# Side-chain choices in a minibinder against a Stenotrophomonas DUF6966 protein

The target, a DUF6966 domain-containing protein from Stenotrophomonas: MSSANRALHAVVSELEALLRGDGERHWADWMRRVITQLEQGNPGAPESLLRAYGGMGSFNDLALGQDYSNGHFQWKADAGELNDRLDALRGRAWELARAIRDGTPGPR

The starting binder, 78 residues long: LGPVSPLARKILRIFVSFAERRSDEVGDPEFQQIADRYVIMLSEISEELGRAVEEALASGEPVRRLREILDEQERLAQ

A model of the two together, with the target as the first chain:
Amino acid sequence: MSSANRALHAVVSELEALLRGDGERHWADWMRRVITQLEQGNPGAPESLLRAYGGMGSFNDLALGQDYSNGHFQWKADAGELNDRLDALRGRAWELARAIRDGTPGPR
Amino acid sequence: LGPVSPLARKILRIFVSFAERRSDEVGDPEFQQIADRYVIMLSEISEELGRAVEEALASGEPVRRLREILDEQERLAQ
Repeated sequence: MSSANRALHAVVSELEALLRGDGERHWADWMRRVITQLEQGNPGAPESLLRAYGGMGSFNDLALGQDYSNGHFQWKADAGELNDRLDALRGRAWELARAIRDGTPGPR
Repeated sequence: LGPVSPLARKILRIFVSFAERRSDEVGDPEFQQIADRYVIMLSEISEELGRAVEEALASGEPVRRLREILDEQERLAQ
């Protein structure tokens, strides 16, 4: 696995753990699929990740720390920290995936 | 409306960006469902902010009004 793919694998692994720990199974499962593709050497892994960042209600629109356990909405006490971590990892994963998929710019 | 918490500003920023990317879709049921969620999330932090966002969404220029709310909050946080 290349250095860039190793870096992406690390970040996406941290994303999965963060998402699953906060109960975001849909997006955690998405990240798990990307991890599996990276471990298999599948060159489509960066594109699979980037597909999460588009569309209405996409991964890019996600906020963590939501709590509905009392029959109404409230924020978890650590919601600010959770979303700071999500923002950092989400941005890093995007940068790495774009760099890997797009490669070196053309000669112009 | 006074300055809101950093969490409220972050959530507001996410929602305004979403609305701007989907400005042609503000009438769609999917947009409305997501917007309703954000109104609830923001209201839990600041009832006044939630009302301001809801009023913007009901206006004739929801995306512009939402941007104005965010810009003022970013200004107040400086």

The site lies largely on target loops. Target Phe73 and Trp75 offer aromatic surfaces, and Met56 offers a flexible, nonpolar side chain between two glycines. Acidic groups come from target Asp61 and from a helix bearing Asp84 and Asp87. The binder meets this surface mainly with its first two helices.

All structures and binding effects here are computed, and none is measured. Each candidate is compared with the template, meaning the best design so far.

## Candidate 1

Q: Does tryptophan in place of Ile45 hurt the binder's binding?

A: Yes, predicted binding suffers greatly. Ile45, on binder helix 2, rests against target Trp75, and the mutant has no reliable bound arrangement. The double ring is probably too bulky for this spot.

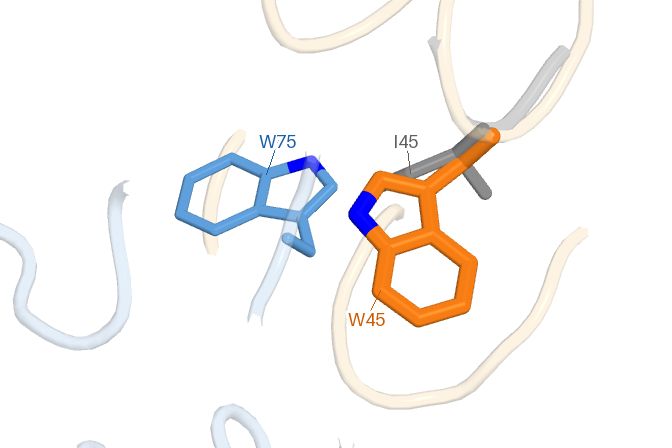
Tryptophan in place of Ile45 beside target Trp75, with the old side chain gray, the new one orange and the target blue. Here and below, any dashes link polar atoms that lie close in one sampled model; the description keeps to bonds found in a majority of the models.

## Candidate 2

Q: Does tryptophan in place of Leu7 render the binder less effective at binding the target?

A: Yes, far less effective, by prediction. Leu7, on binder helix 1, nestles against target Trp75 and Ala79. With tryptophan the binder cannot be placed with confidence, which suggests that a broad, rigid ring fits leucine's space poorly.

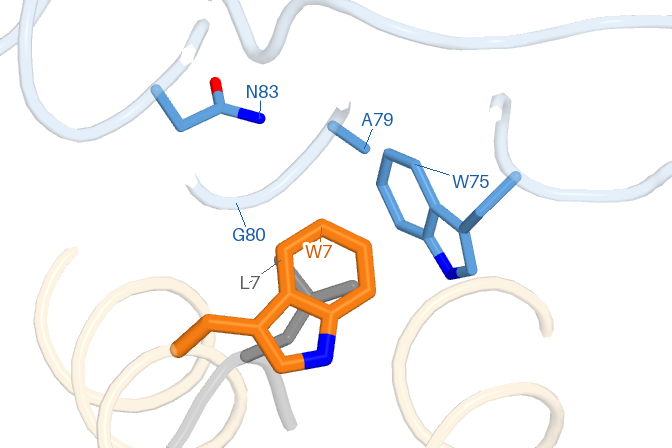
Tryptophan in place of Leu7, with target Trp75, Ala79, Gly80 and Asn83.

## Candidate 3

Q: Phenylalanine in place of Ile11: keep or toss, binding-wise?

A: Toss; modelled binding worsens sharply. Ile11 sits one helical turn from binder Leu7 and also touches target Trp75. Aromatic rings can pair favorably, but no convincing complex forms here, perhaps because the added ring crowds the tryptophan.

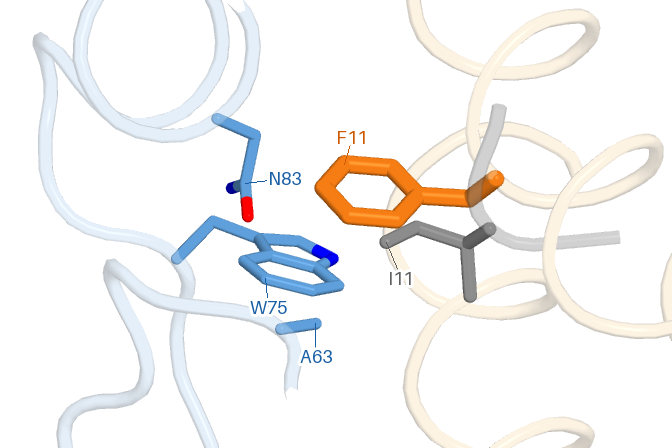
Phenylalanine in place of Ile11, with target Ala63, Trp75 and Asn83.

## Candidate 4

Q: What do tyrosine in place of Phe31 and leucine in place of Met41 do to affinity for the target?

A: They greatly reduce predicted affinity. On binder helix 2, Phe31 has no lasting target contact, whereas Met41 lies against target Phe73 and Trp75 and hydrogen-bonds to Trp75 through its backbone. The double mutant's placement is uncertain. Branched leucine may lack methionine's reach, but neither mutation can be blamed alone.

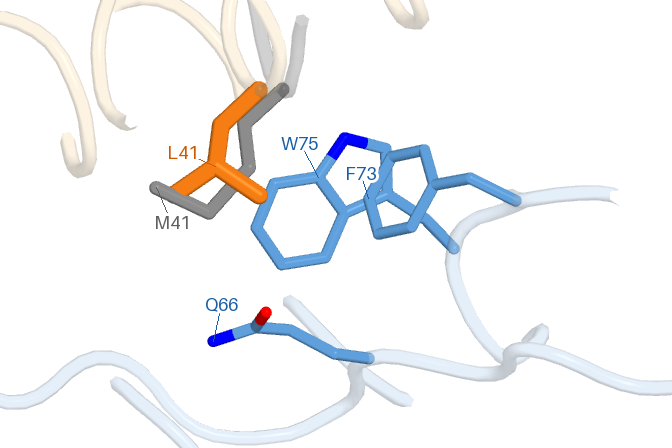
Leucine in place of Met41, with target Gln66, Phe73 and Trp75.

## Candidate 5

Q: Does isoleucine in place of Leu7 hurt binding?

A: Yes, it is predicted to hurt badly. Leucine's fit against target Trp75 and Ala79 gives way to an unresolved complex. Isoleucine is the same size but branches closer to the backbone, so shape appears to matter here as well as bulk.

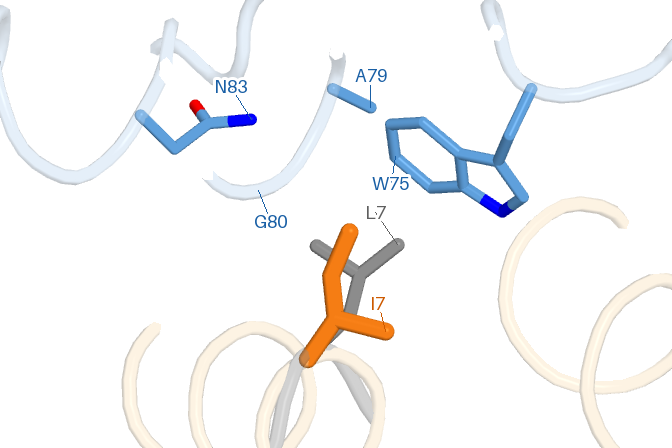
Isoleucine in place of Leu7, overlaid on the template's pose, with target Trp75, Ala79, Gly80 and Asn83.

## Candidate 6

Q: Does isoleucine in place of Glu44 make the binder less effective?

A: Yes, computed binding is weaker. Glu44, on binder helix 2, leans on target Phe73, and the mutant finds no dependable docking position. Glutamate may suit this spot because its methylene groups can touch the ring while its charged tip stays in water.

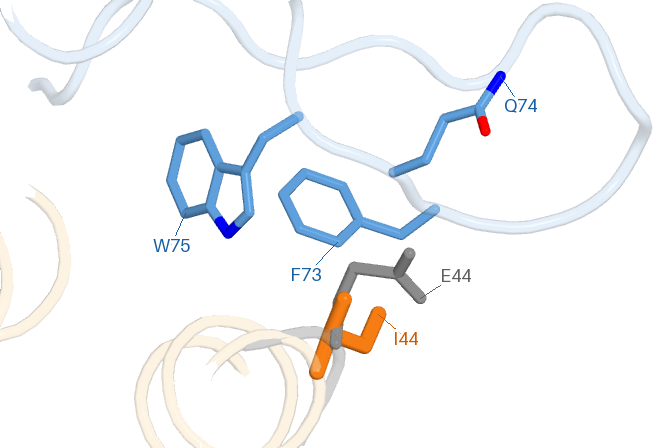
Isoleucine in place of Glu44, with target Phe73, Gln74 and Trp75.

## Candidate 7

Q: Phenylalanine in place of Met41, plus tyrosine in place of Glu44: keep or toss?

A: Toss; predicted binding is far worse. Both original residues touch target Phe73, and Met41 also reaches target Trp75. Swapping two flexible chains for rings leaves the binding geometry in doubt. Crowding is plausible, though the two effects cannot be separated.

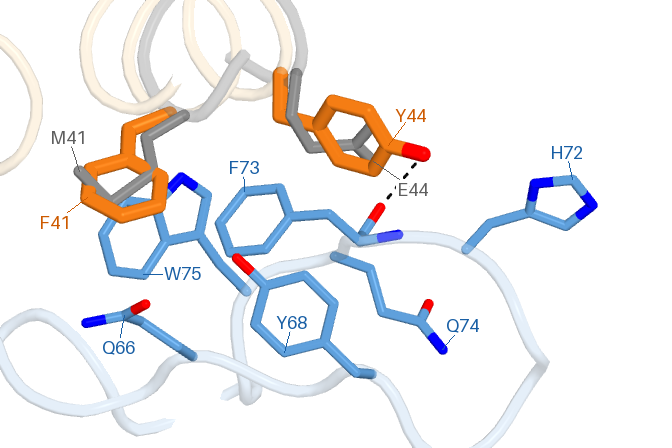
Phenylalanine in place of Met41 and tyrosine in place of Glu44, with target residues including Tyr68, Phe73 and Trp75.

## Candidate 8

Q: A basic question, but what does tyrosine in place of Leu7 do to affinity?

A: It reduces expected affinity steeply. No trustworthy arrangement replaces leucine's contacts with target Trp75 and Ala79. Taken with tryptophan and isoleucine, this suggests a space closely matched to leucine's shape. The starting design is still the template.

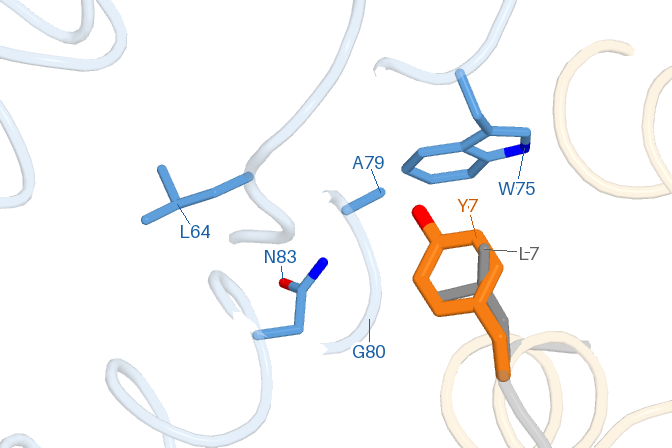
Tyrosine in place of Leu7, overlaid on the template's pose, with target Leu64, Trp75, Ala79, Gly80 and Asn83.

## Candidate 9

Q: Do serine in place of Asp28 and leucine in place of Ile45 hurt binding?

A: No, they help predicted binding greatly, and both enter the template. Binder loop position 28 has no persistent target contact with either residue, while position 45 touches target Trp75 before and after. Leucine may fit the ring better and generally favors helices, and serine may ease the loop or lessen charge repulsion. The contacts do not reveal which mutation matters more.

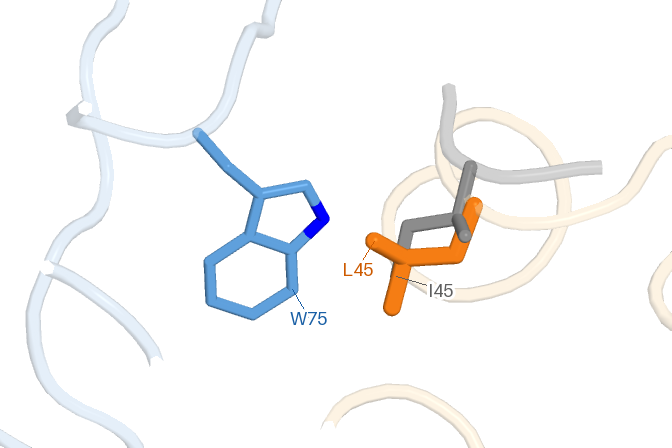
Leucine in place of Ile45, with target Trp75.

## Candidate 10

Q: Does valine in place of Ile40 render the binder less effective?

A: Yes, it is modelled to bind less well. Both residues reach target Phe73 from binder helix 2. Valine is one carbon smaller, so it probably covers less of the ring even though the contact survives.

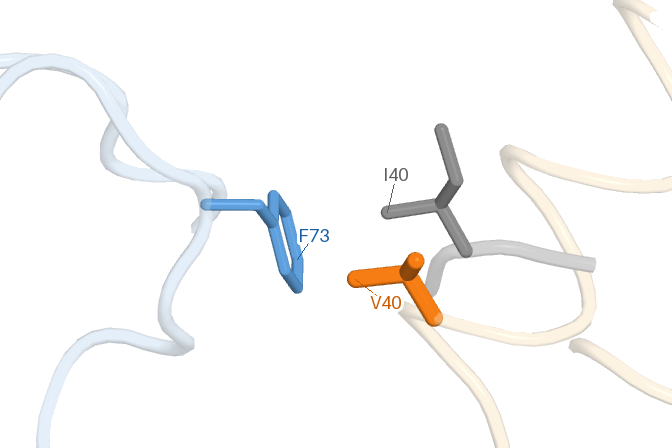
Valine in place of Ile40, with target Phe73.

## Candidate 11

Q: Valine in place of Glu25: keep or toss, binding-wise?

A: Toss; computed binding worsens. In the template, this binder loop glutamate lies along target Met56, which valine only grazes. Reach seems to count for more here than being nonpolar.

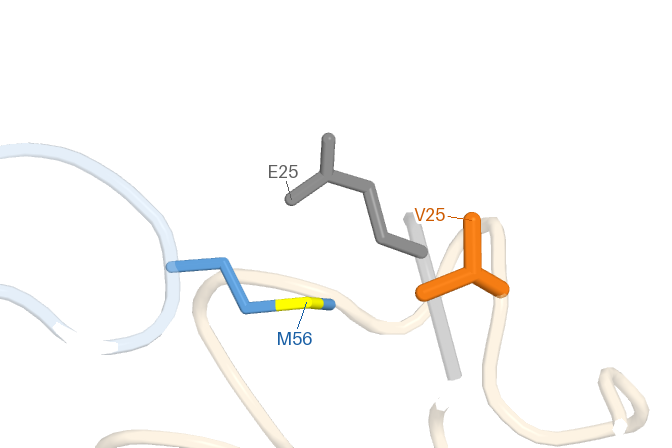
Valine in place of Glu25, with target Met56.

## Candidate 12

Q: What do leucine in place of Ile34 and glutamine in place of Arg37 do to affinity?

A: They reduce predicted affinity. On binder helix 2, Arg37 only brushes target Gln66 and Tyr68, and glutamine gains a hydrogen bond to Tyr68. Leucine, however, loses the contact Ile34 makes with target Met56. The lost nonpolar contact may outweigh a hydrogen bond that competes with water, although neither mutation is tested alone.

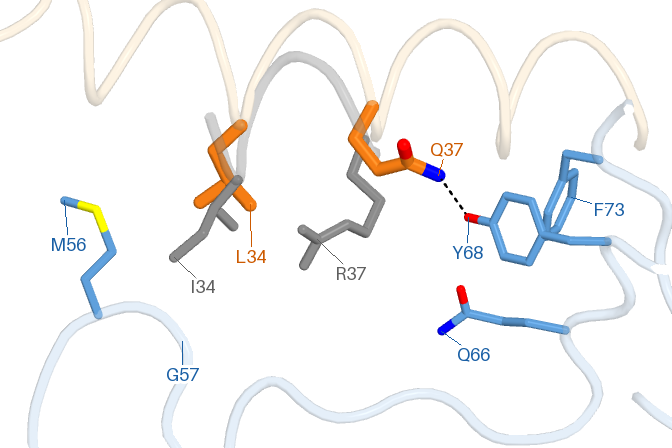
Glutamine in place of Arg37 and leucine in place of Ile34, with target Met56, Gly57, Gln66, Tyr68 and Phe73.

## Candidate 13

Q: Does lysine in place of Leu45 hurt binding?

A: Yes, modelled binding deteriorates severely. Leucine gives target Trp75 a compact, nonpolar neighbor, whereas lysine yields no well-defined complex. Lysine can interact favorably with aromatic rings, but the cost of partly burying its charge probably dominates here.

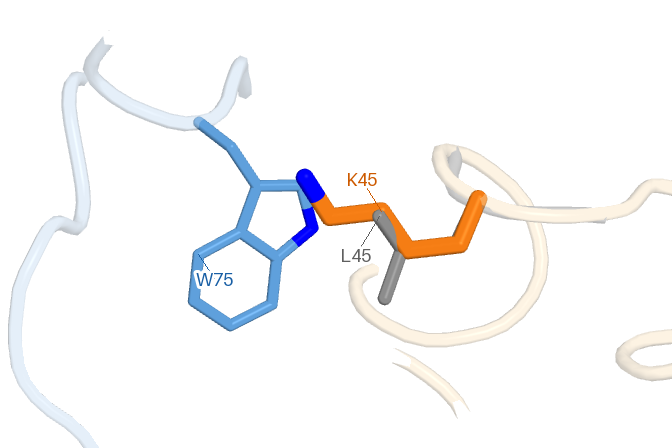
Lysine in place of Leu45, overlaid on the template's pose, with target Trp75.

## Candidate 14

Q: Does methionine in place of Phe18 make the binder less effective?

A: No, it is predicted to bind more effectively, and Met18 joins the template. Both side chains meet target Met56 and Asp61 from binder helix 1, so the contacts alone do not explain the gain. Flexible methionine may follow the loop's surface better than a rigid ring does.

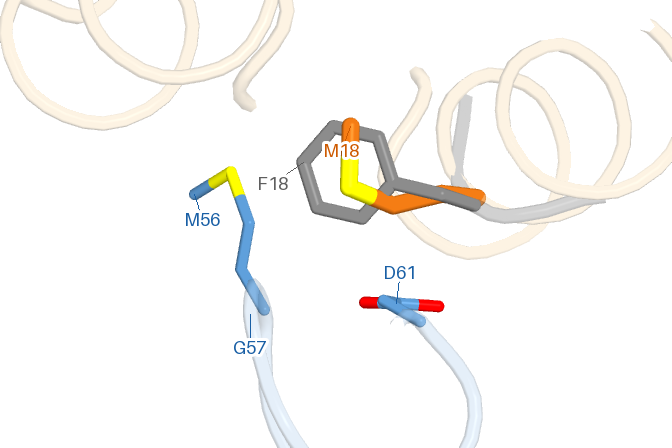
Methionine in place of Phe18, with target Met56, Gly57 and Asp61.

## Candidate 15

Q: Valine in place of Glu30: keep or toss?

A: Either; expected binding is about the same, and the template retains Glu30. On binder helix 2, glutamate skims target Met56, while valine sits more fully against it. The closer contact brings no clear benefit, perhaps because it lies at the rim of the interface.

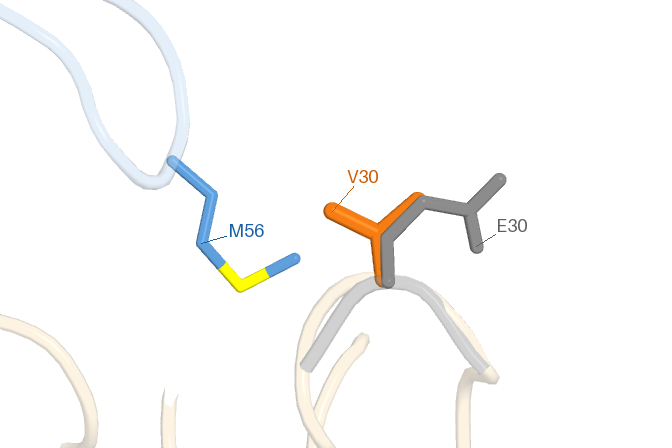
Valine in place of Glu30, with target Met56.

## Candidate 16

Q: Put simply, what does valine in place of Tyr38 do to affinity?

A: It leaves predicted affinity essentially alone, and the template retains Tyr38. From binder helix 2, tyrosine hydrogen-bonds to the backbone of target Asp61. Valine makes no consistent target contact, and binder Glu25 also loses touch with target Met56. The contacts do not explain why these losses cost so little.

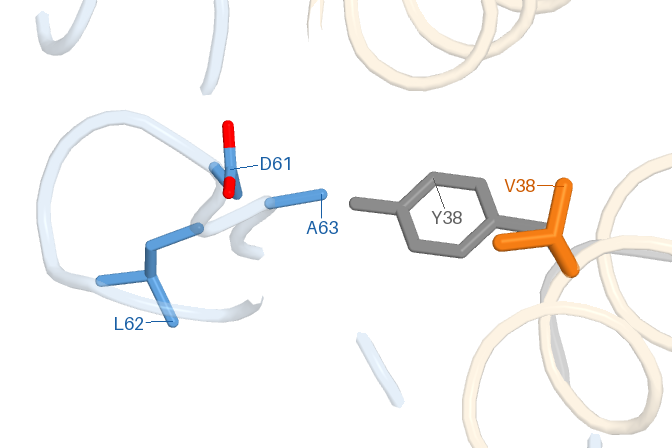
Valine in place of Tyr38, with target Asp61, Leu62 and Ala63.

## Candidate 17

Q: Does phenylalanine in place of Arg22 hurt binding?

A: No, it helps computed binding, and Phe22 is carried forward. Both residues lie against target Gly55 and Met56 from a binder loop. Glycine leaves its backbone accessible and methionine pairs well with aromatic rings, so a flat, uncharged side chain plausibly suits this patch better.

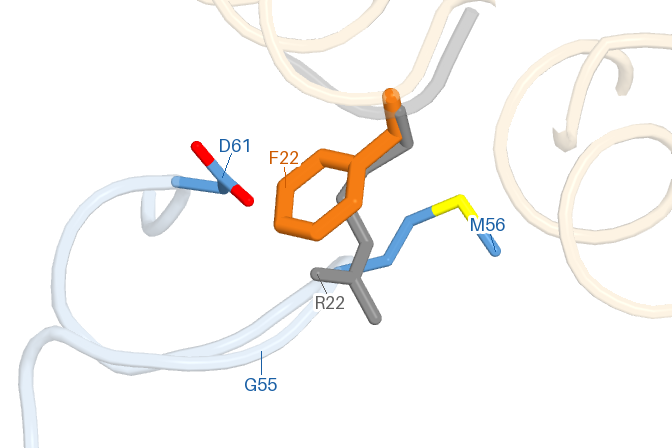
Phenylalanine in place of Arg22, with target Gly55, Met56 and Asp61.

## What the target wants from a binder

The best design overall is candidate 17: LGPVSPLARKILRIFVSMAERFSDEVGSPEFQQIADRYVIMLSELSEELGRAVEEALASGEPVRRLREILDEQERLAQ

It differs from the start at Met18, Phe22, Ser28 and Leu45. Its predicted binding is far better, and its interface is modelled with confidence.

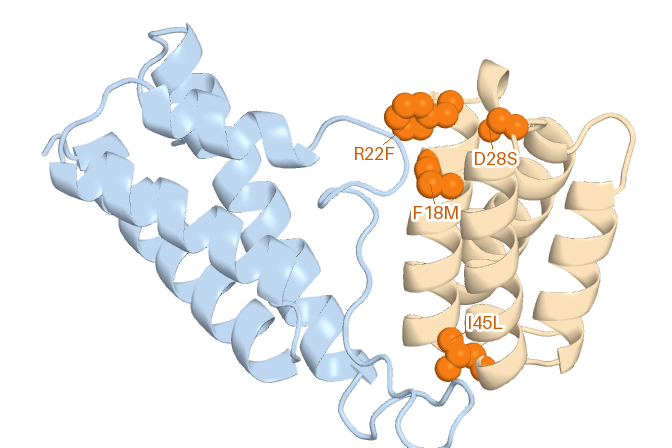
The final complex, with the target pale blue, the binder pale orange and the side chains that differ from the start as orange spheres.

Around target Trp75, the predictions favor nonpolar, non-aromatic binder residues: Leu7, Ile11, Met41 and Leu45, the last introduced together with Ser28. Every candidate that puts a ring at one of these four positions fares far worse, as do those with isoleucine at 7 or lysine at 45. Beside target Phe73, binder Ile40 is preferred to valine, and Glu44 to isoleucine.

Around target Met56, the predictions favor flexible methionine at binder position 18, an aromatic ring at 22 and glutamate's reach at 25, with less certain support for Ile34. Positions 30 and 38 tolerate valine. Binder Lys10 forms salt bridges with target Asp84 and Asp87, and binder Arg21 forms one with target Asp61, which binder Ile14 also touches, but no candidate tests these three binder positions.

Overall, the predictions favor matching side-chain shape and reach to each patch, and avoiding added bulk or charge against target Trp75.